The starting design was an 89-residue minibinder against a MurR/RpiR family transcriptional regulator from Eubacteriales. All structures and binding outcomes here were computed, and none was measured.

Target: MAMYIHREVIFLKNLHFSQQHLLNETEHKVLSCILNAIEQGDTKINIRMIARQAYVSTTTVIKLAKKLGYQGYSDMIYSLRHSVDEEQKPAEGIELTSILDPVNEPAIDMFVELLLKHQNNCIFVIGLGFSTIASSYFMRRLATLGFLAYDGSPSDMMRREDTPSLCIFFSKSGETKDLINIAQCAKAAGHDIALITANGSSALADLSSPHLVIRSTGSVAYNVPDFFIGRTIILLEYILSKLVLYLH

Starting design: PSALERYAEAFRAQIDNLDDHVSEARLEELRRLFERAKDTGSEAALAEVERAILELKAEADDEGDRSFQDAIPYLQWVFERFAALVRAQ

This is the structural model for those sequences.
Amino acid sequence: MAMYIHREVIFLKNLHFSQQHLLNETEHKVLSCILNAIEQGDTKINIRMIARQAYVSTTTVIKLAKKLGYQGYSDMIYSLRHSVDEEQKPAEGIELTSILDPVNEPAIDMFVELLLKHQNNCIFVIGLGFSTIASSYFMRRLATLGFLAYDGSPSDMMRREDTPSLCIFFSKSGETKDLINIAQCAKAAGHDIALITANGSSALADLSSPHLVIRSTGSVAYNVPDFFIGRTIILLEYILSKLVLYLH
Amino acid sequence: PSALERYAEAFRAQIDNLDDHVSEARLEELRRLFERAKDTGSEAALAEVERAILELKAEADDEGDRSFQDAIPYLQWVFERFAALVRAQ
């Protein structure tokens, strides 16, 4: 049975093993403020509130998020909230067969139909950090099938205003503010928005039609794999296997 | 929806996305300036919004906050498209 230890202690063990010895007292204070807000069930944890409580600038809070390996503050909050929830479960071994759980076939069919709708249009793939591994893989596969697939540049998508295009976002949290801003601009410019995520209730999911939700093992420690990228690549190959049936 | 409404919706959403960087009072002021620009269509009202965006850019640059800085170009682009459509009416 996993030991019930104070949430902060569990979190630091999992977050940490490579980073916690590098945090100064100020950074620990910021982290404690955030964890307390999560424990109290606050649904919106404002960066300026945290900065004020910890007597630091918002820049210091953002630097902490990046030092801990997150893409930004919102990514950190999402990850910390989900890390706490999953630390209440017993430790378990990973069975390979559980990684291949059934997928949402209707959502996959919608994704294939969307790709076919845009087979003569530009298709932009957008990811940050490790998600670029999956987005770049998909781009290359689509290109070998004759699609006009590119790594998504915000300027490229904005320049194609009101020209039929597809933008495919790759984001585990679906809460990265930079990606949300890009998606909002792309949607305003008239592009279709699709998403692959671990969070179907995210801001990016609200902007997308369709989105595919991939189950995460729930580990959010920077240096511990959670299988999101691996599952995404398998899912993409499944999508491609269905897509090719329609290209002849 | 019309292009004008698409960009208005996007601008409102972009304002909301500044909540990690800007106080709620400043966000409400920016919303007020924008809705006035949308309601009146006047060049003076559009100029007020543009000035407010430039002030946010200057603040983001002074703080050296990369995520704050990165949000400004999207806000600017959306407003420029909105303003162009208002002027074309």

The binder sat on the target through helix 1, the following loop and helix 4. Its R6 paired with target D162, Y7 and R81 with E161, and D19 and D20 with K177, while Q14 and N17 hydrogen-bonded to target N181 and Q184. Binder Y74 and W77 covered a largely hydrophobic patch around target M158 and C185.

Each step changed the binder, starting from the baseline, the best design up to then.

## Step 1: three helices

The swaps were A13->S, E63->L and R81->K. A13 had grazed target Q184, E63 had no stable contact, and R81 had formed a salt bridge with target E161. The predicted effect on binding was unfavorable. K81 kept the bridge and the loop near it in sequence, around binder D65, gained contacts with target T58 and T59, but Q14 lost its hydrogen bond to the target N181 backbone. No single swap could be blamed.

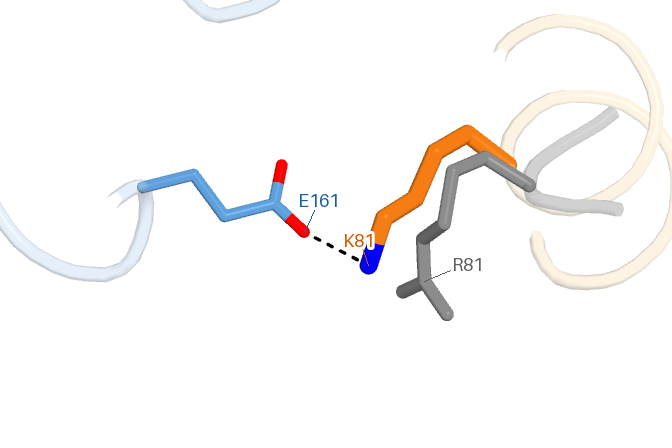
R81->K beside target E161, with the old side chain gray, the new one orange and target residues blue. Only one of the repeated predictions is pictured each time, with dashes for its possible hydrogen bonds; some don't hold up in repeat predictions, and the text doesn't count them.

## Step 2: position 63

E63->D shortened a helix 3 acid that had no lasting hold on the target. This variant was expected to fall short of the baseline. D63 brushed target T59, and Q14 again lost its backbone bond, but these small changes offered no clear explanation.

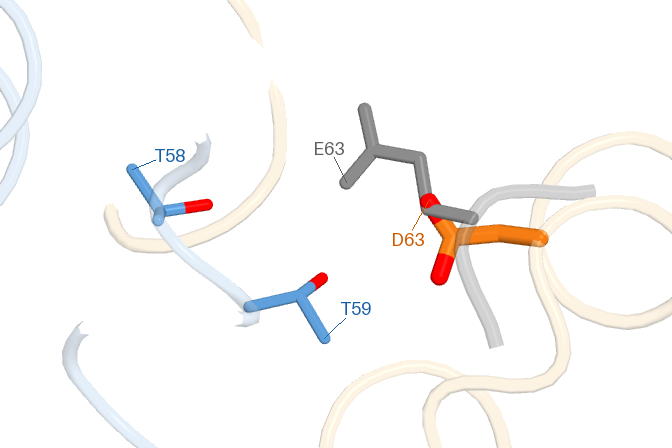
E63->D with target T58 and T59.

## Step 3: positions 14, 20 and 66

Q14->N, D20->L and R66->I came together. Q14 had bonded to target N181 and Q184, loop residue D20 had engaged target Y73, S74 and K177, and R66 had no regular partner. Predicted binding was far looser, with no reliable placement on the target. Removing D20's salt bridge and hydrogen bond was one plausible cause.

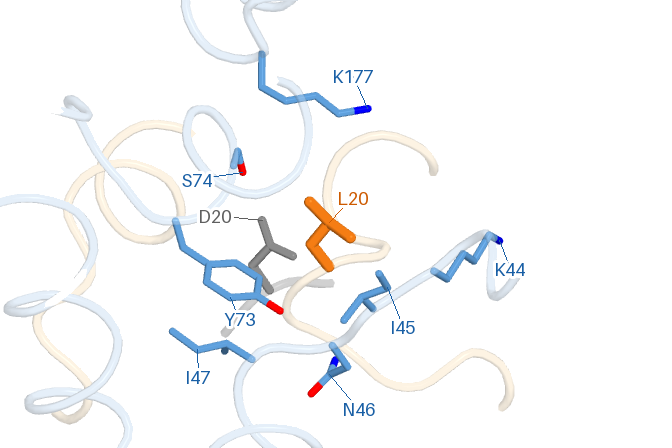
D20->L near target I47, Y73, S74 and K177.

## Step 4: positions 7, 74 and 81

Y7->H, Y74->F and R81->T altered both partners of target E161, along with the tyrosine bonded to target D178. The modelled interaction suffered badly, and the binder's position became uncertain. Three polar links to target acids were at stake, and their contributions could not be separated.

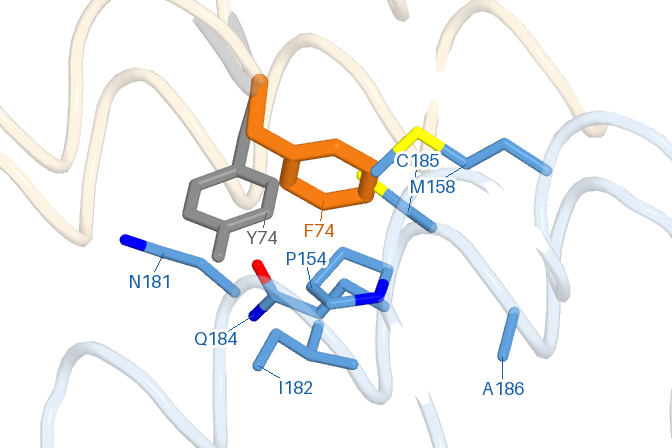
Y74->F laid onto the earlier pose, among target P154, M158, I182 and C185.

## Step 5: positions 17, 19 and 71

The swaps were N17->V, D19->S and A71->G. N17 had bonded to target N181 and Q184, D19 had paired with target K177, and A71 had skimmed target N181. The variant was predicted to bind much less tightly and had no dependable pose. Lost polar partners may have contributed, as may glycine's tendency to loosen a helix.

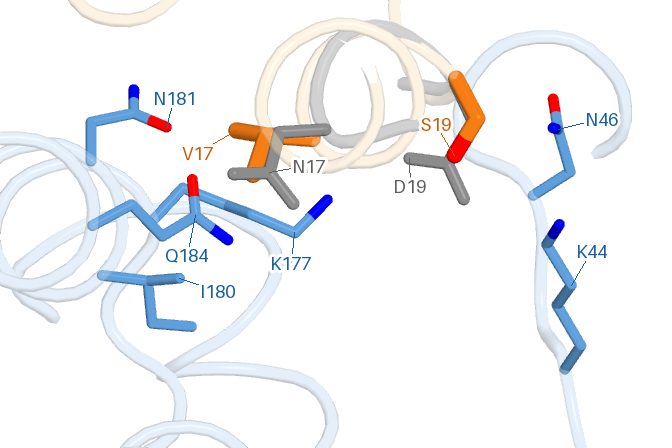
N17->V and D19->S laid onto the earlier pose, near target K177, N181 and Q184.

## Step 6: position 74

Y74->F alone removed the hydroxyl from a residue that had packed against target P154, M158, N181, I182 and C185 and bonded to D178. The computed effect was strongly unfavorable, leaving no trustworthy pose. The hydroxyl probably mattered because it satisfied target D178, which also faced the like charge of binder D70. This swap could by itself have accounted for step 4.

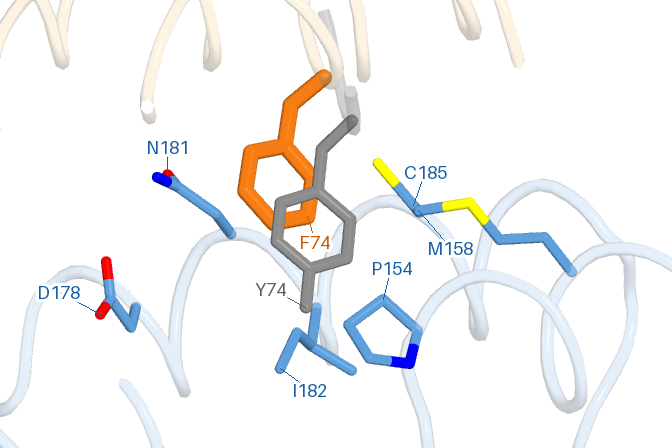
Y74->F with target P154, M158, D178 and C185.

## Step 7: position 22

V22->Q replaced a loop valine that had no persistent target contact. The variant was expected to fall far below the baseline and could not be placed with confidence. Contacts did not explain this, though the branched valine may have helped shape the loop.

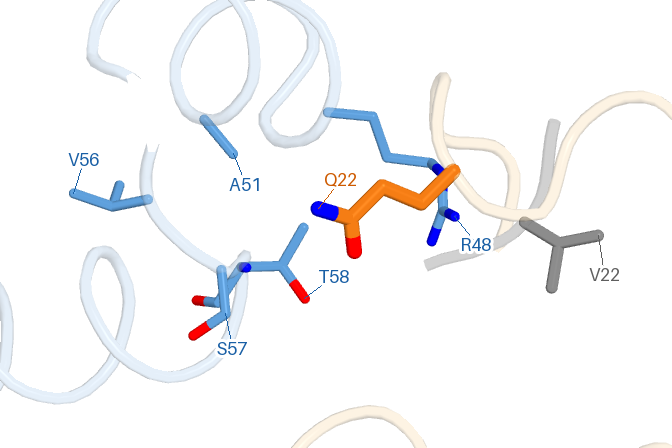
V22->Q laid onto the earlier pose, near target R48, V56 and T58.

## Step 8: helix 4

R66->E, D70->N and Y74->M were combined. R66 had been unpartnered, D70 had sat close to the like-charged target D178, and Y74 had filled the hydrophobic patch while bonding to D178. Predicted binding was tighter, and this became the baseline.

M74 retained the tyrosine's packing partners, N70 hydrogen-bonded to target D178, and binder E66 lightly touched target K66. Binder D19 and V22 gained backbone hydrogen bonds with target R48, and D20 with target T58. The amide at 70 plausibly relieved repulsion and took over the hydroxyl's job, which would explain why methionine was tolerated where phenylalanine had not been. None of the three swaps was tested alone.

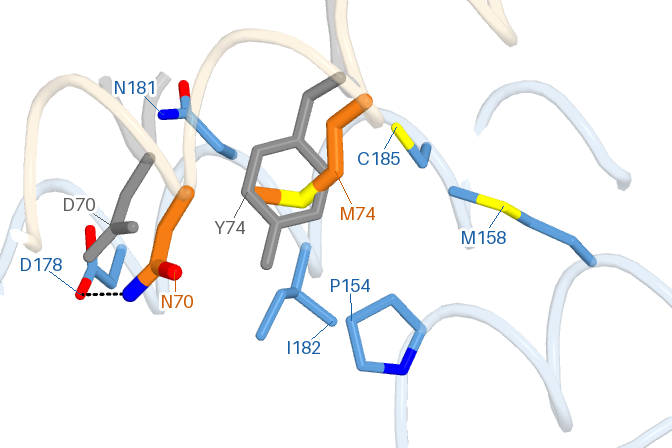
Y74->M and D70->N with target M158, D178, I182 and C185.

## Step 9: positions 17, 70 and 71

N17->S, N70->L and A71->L changed two hydrogen-bonding asparagines, facing target N181 and D178 respectively, and a small residue beside target N181. The modelled interaction suffered severely, with no convincing pose. Leucine could not bond to D178, serine may have been too short, and bulk at 71 may have crowded the interface.

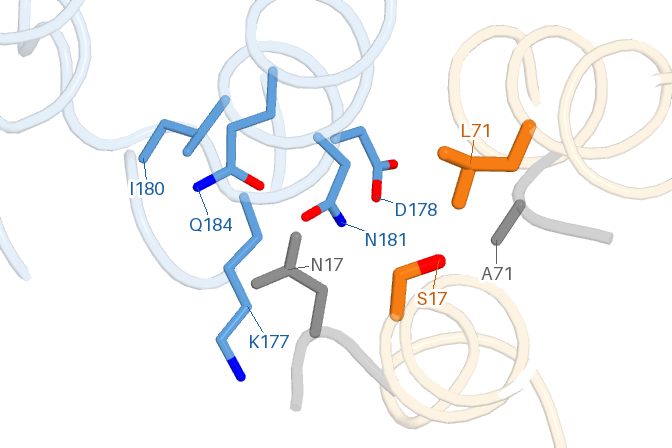
N17->S and A71->L near target K177, D178 and N181.

## Step 10: positions 66, 73 and 74

The swaps were E66->R, P73->K and M74->Y. E66 had grazed target K66, P73 had grazed target M158, and M74 had occupied the hydrophobic patch. The variant was predicted to bind far less tightly. Neither R66 nor K73 held a contact. Binder Y74 packed against target D178 without its original hydrogen bond and missed P154 and C185. Tyrosine apparently fitted less well in this setting, perhaps because replacing the proline reshaped the helix.

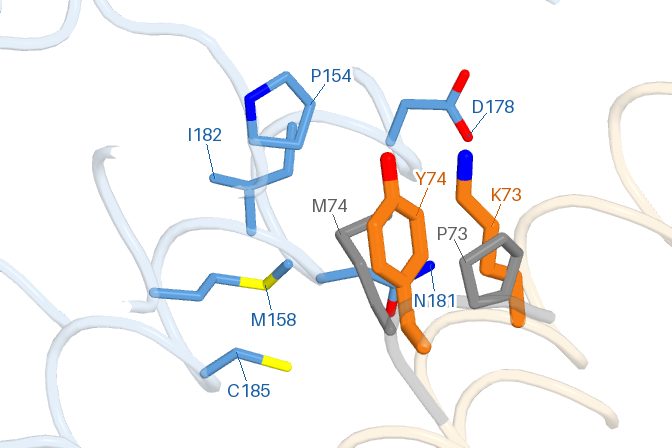
M74->Y and P73->K with target P154, M158, D178 and C185.

## Step 11: positions 6, 7 and 22

R6->F, Y7->M and V22->D were made together. R6 had bonded to the target A188 backbone, Y7 to target E161, and V22's backbone to target R48. The predicted effect was very unfavorable, and no pose was credible. The two hydrophobic replacements could not reproduce those hydrogen bonds, though step 7 made losing the valine suspect too.

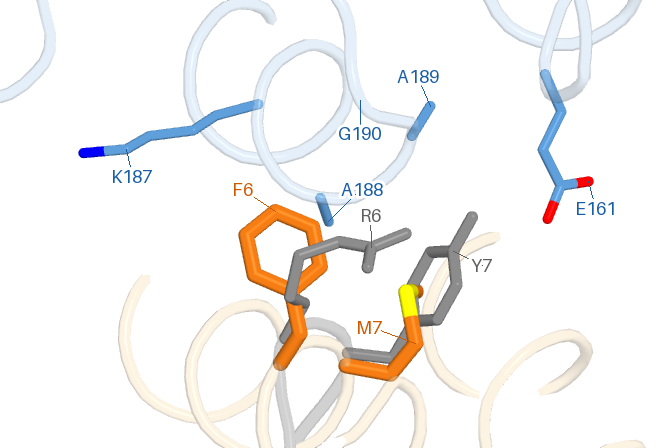
R6->F and Y7->M laid onto the earlier pose, near target E161 and A188.

## Step 12: position 14

Q14->L replaced a helix 1 glutamine that had packed against target N181 and bonded to its backbone. The variant was expected to surpass the baseline, and it was carried forward. L14 kept the packing. Binder A13 settled against target Q184, D20 against target Y73, and D65 paired with target K66, while N17 lost its bond to target Q184. Leucine, which favors helices and is easier to bury than an amide, probably seated this helix better.

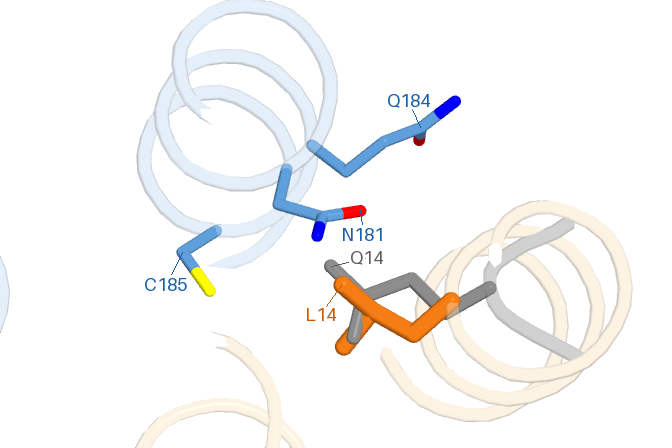
Q14->L with target N181, Q184 and C185.

## Step 13: position 1

P1->E added an acid at the N-terminus, where proline had no steady partner. Predicted binding was on par with the baseline, which was kept. E1 found no partner either, consistent with its distance from the target.

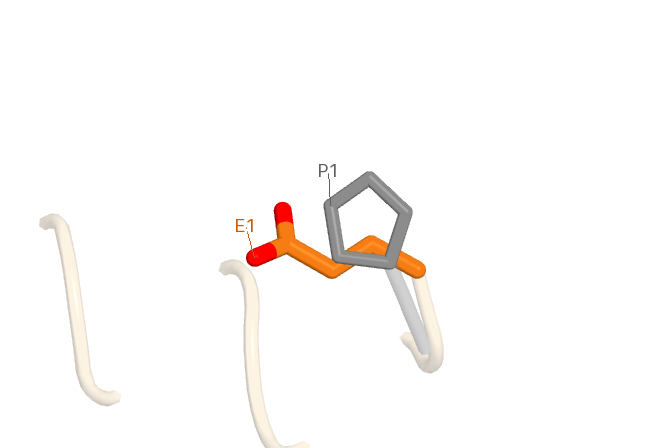
P1->E, with no target residue close enough to draw.

## Step 14: position 13

A13->H enlarged a helix 1 residue resting on target Q184. The modelled interaction was essentially unaffected, so the baseline stood. H13 packed on the same glutamine, while binder D20 lost its packing with target Y73. The position seemed to have room for a ring without benefiting from one.

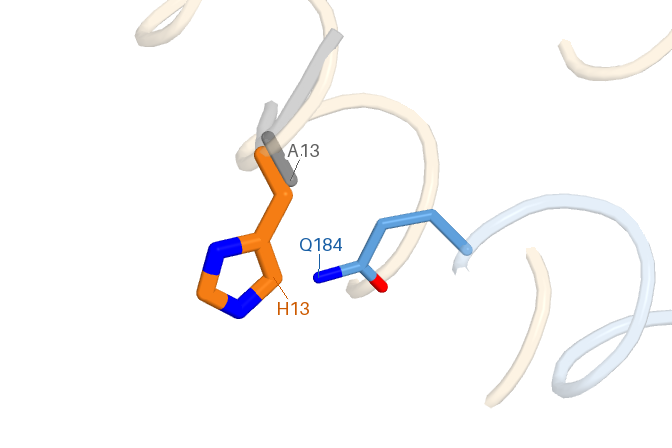
A13->H beside target Q184.

## Step 15: positions 10, 22 and 81

The swaps were A10->R, V22->F and R81->S. A10 had lightly touched target Q184 and A188, V22's backbone had bonded to target R48, and R81 had paired with target E161. The variant was predicted to bind much more weakly and lacked a reliable pose. Crowding at 10, a disturbed loop or the missing salt bridge could each have contributed.

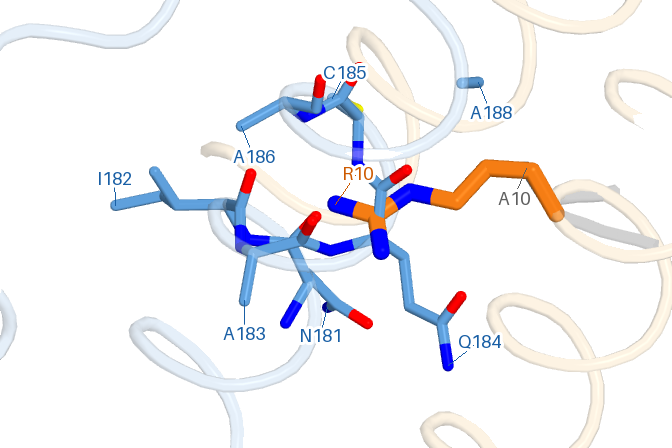
A10->R laid onto the earlier pose, near target Q184, C185 and A188.

## What the target wants

The best design came from step 12 and carried Q14->L, R66->E, D70->N and Y74->M. It was predicted to bind far better than the start, with a confidently modelled interface.

Final design: PSALERYAEAFRALIDNLDDHVSEARLEELRRLFERAKDTGSEAALAEVERAILELKAEADDEGDESFQNAIPMLQWVFERFAALVRAQ

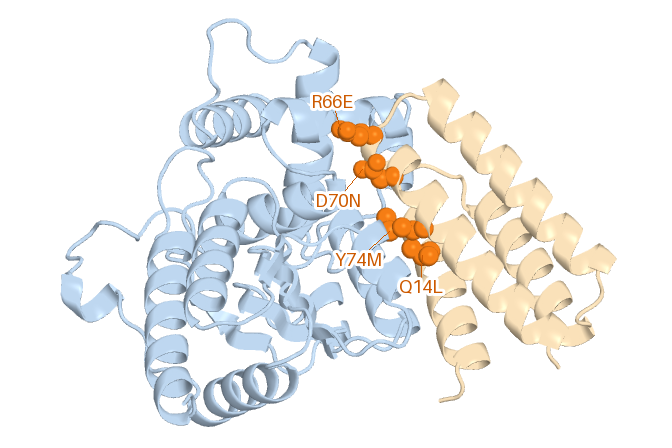
The final complex, with the target pale blue, the binder pale orange and side chains that differ from the start as orange spheres.

The predictions favored a hydrophobic center: binder M74 and W77 over target P154, M158, I182 and C185, and L14 against target N181. Beside target D178 they favored neutral N70, introduced with M74 and E66, although its hydrogen bond did not persist in the final model.

Around that center, they favored complementary polar groups: binder R6 for target D162, Y7 and R81 for target E161, N17 for target N181, D19 and D20 for target K177, and D65 for target K66. These assignments rested on modelled contacts and, at most, combined swaps.

Binder positions 1 and 13 each tolerated the change tried. The clearest things to avoid were phenylalanine at 74 with D70 still present, glutamine at 22 and, less severely, aspartate at 63. Every variant lacking V22 lost its pose, so the predictions favored keeping that valine even though its final contact ran through the backbone.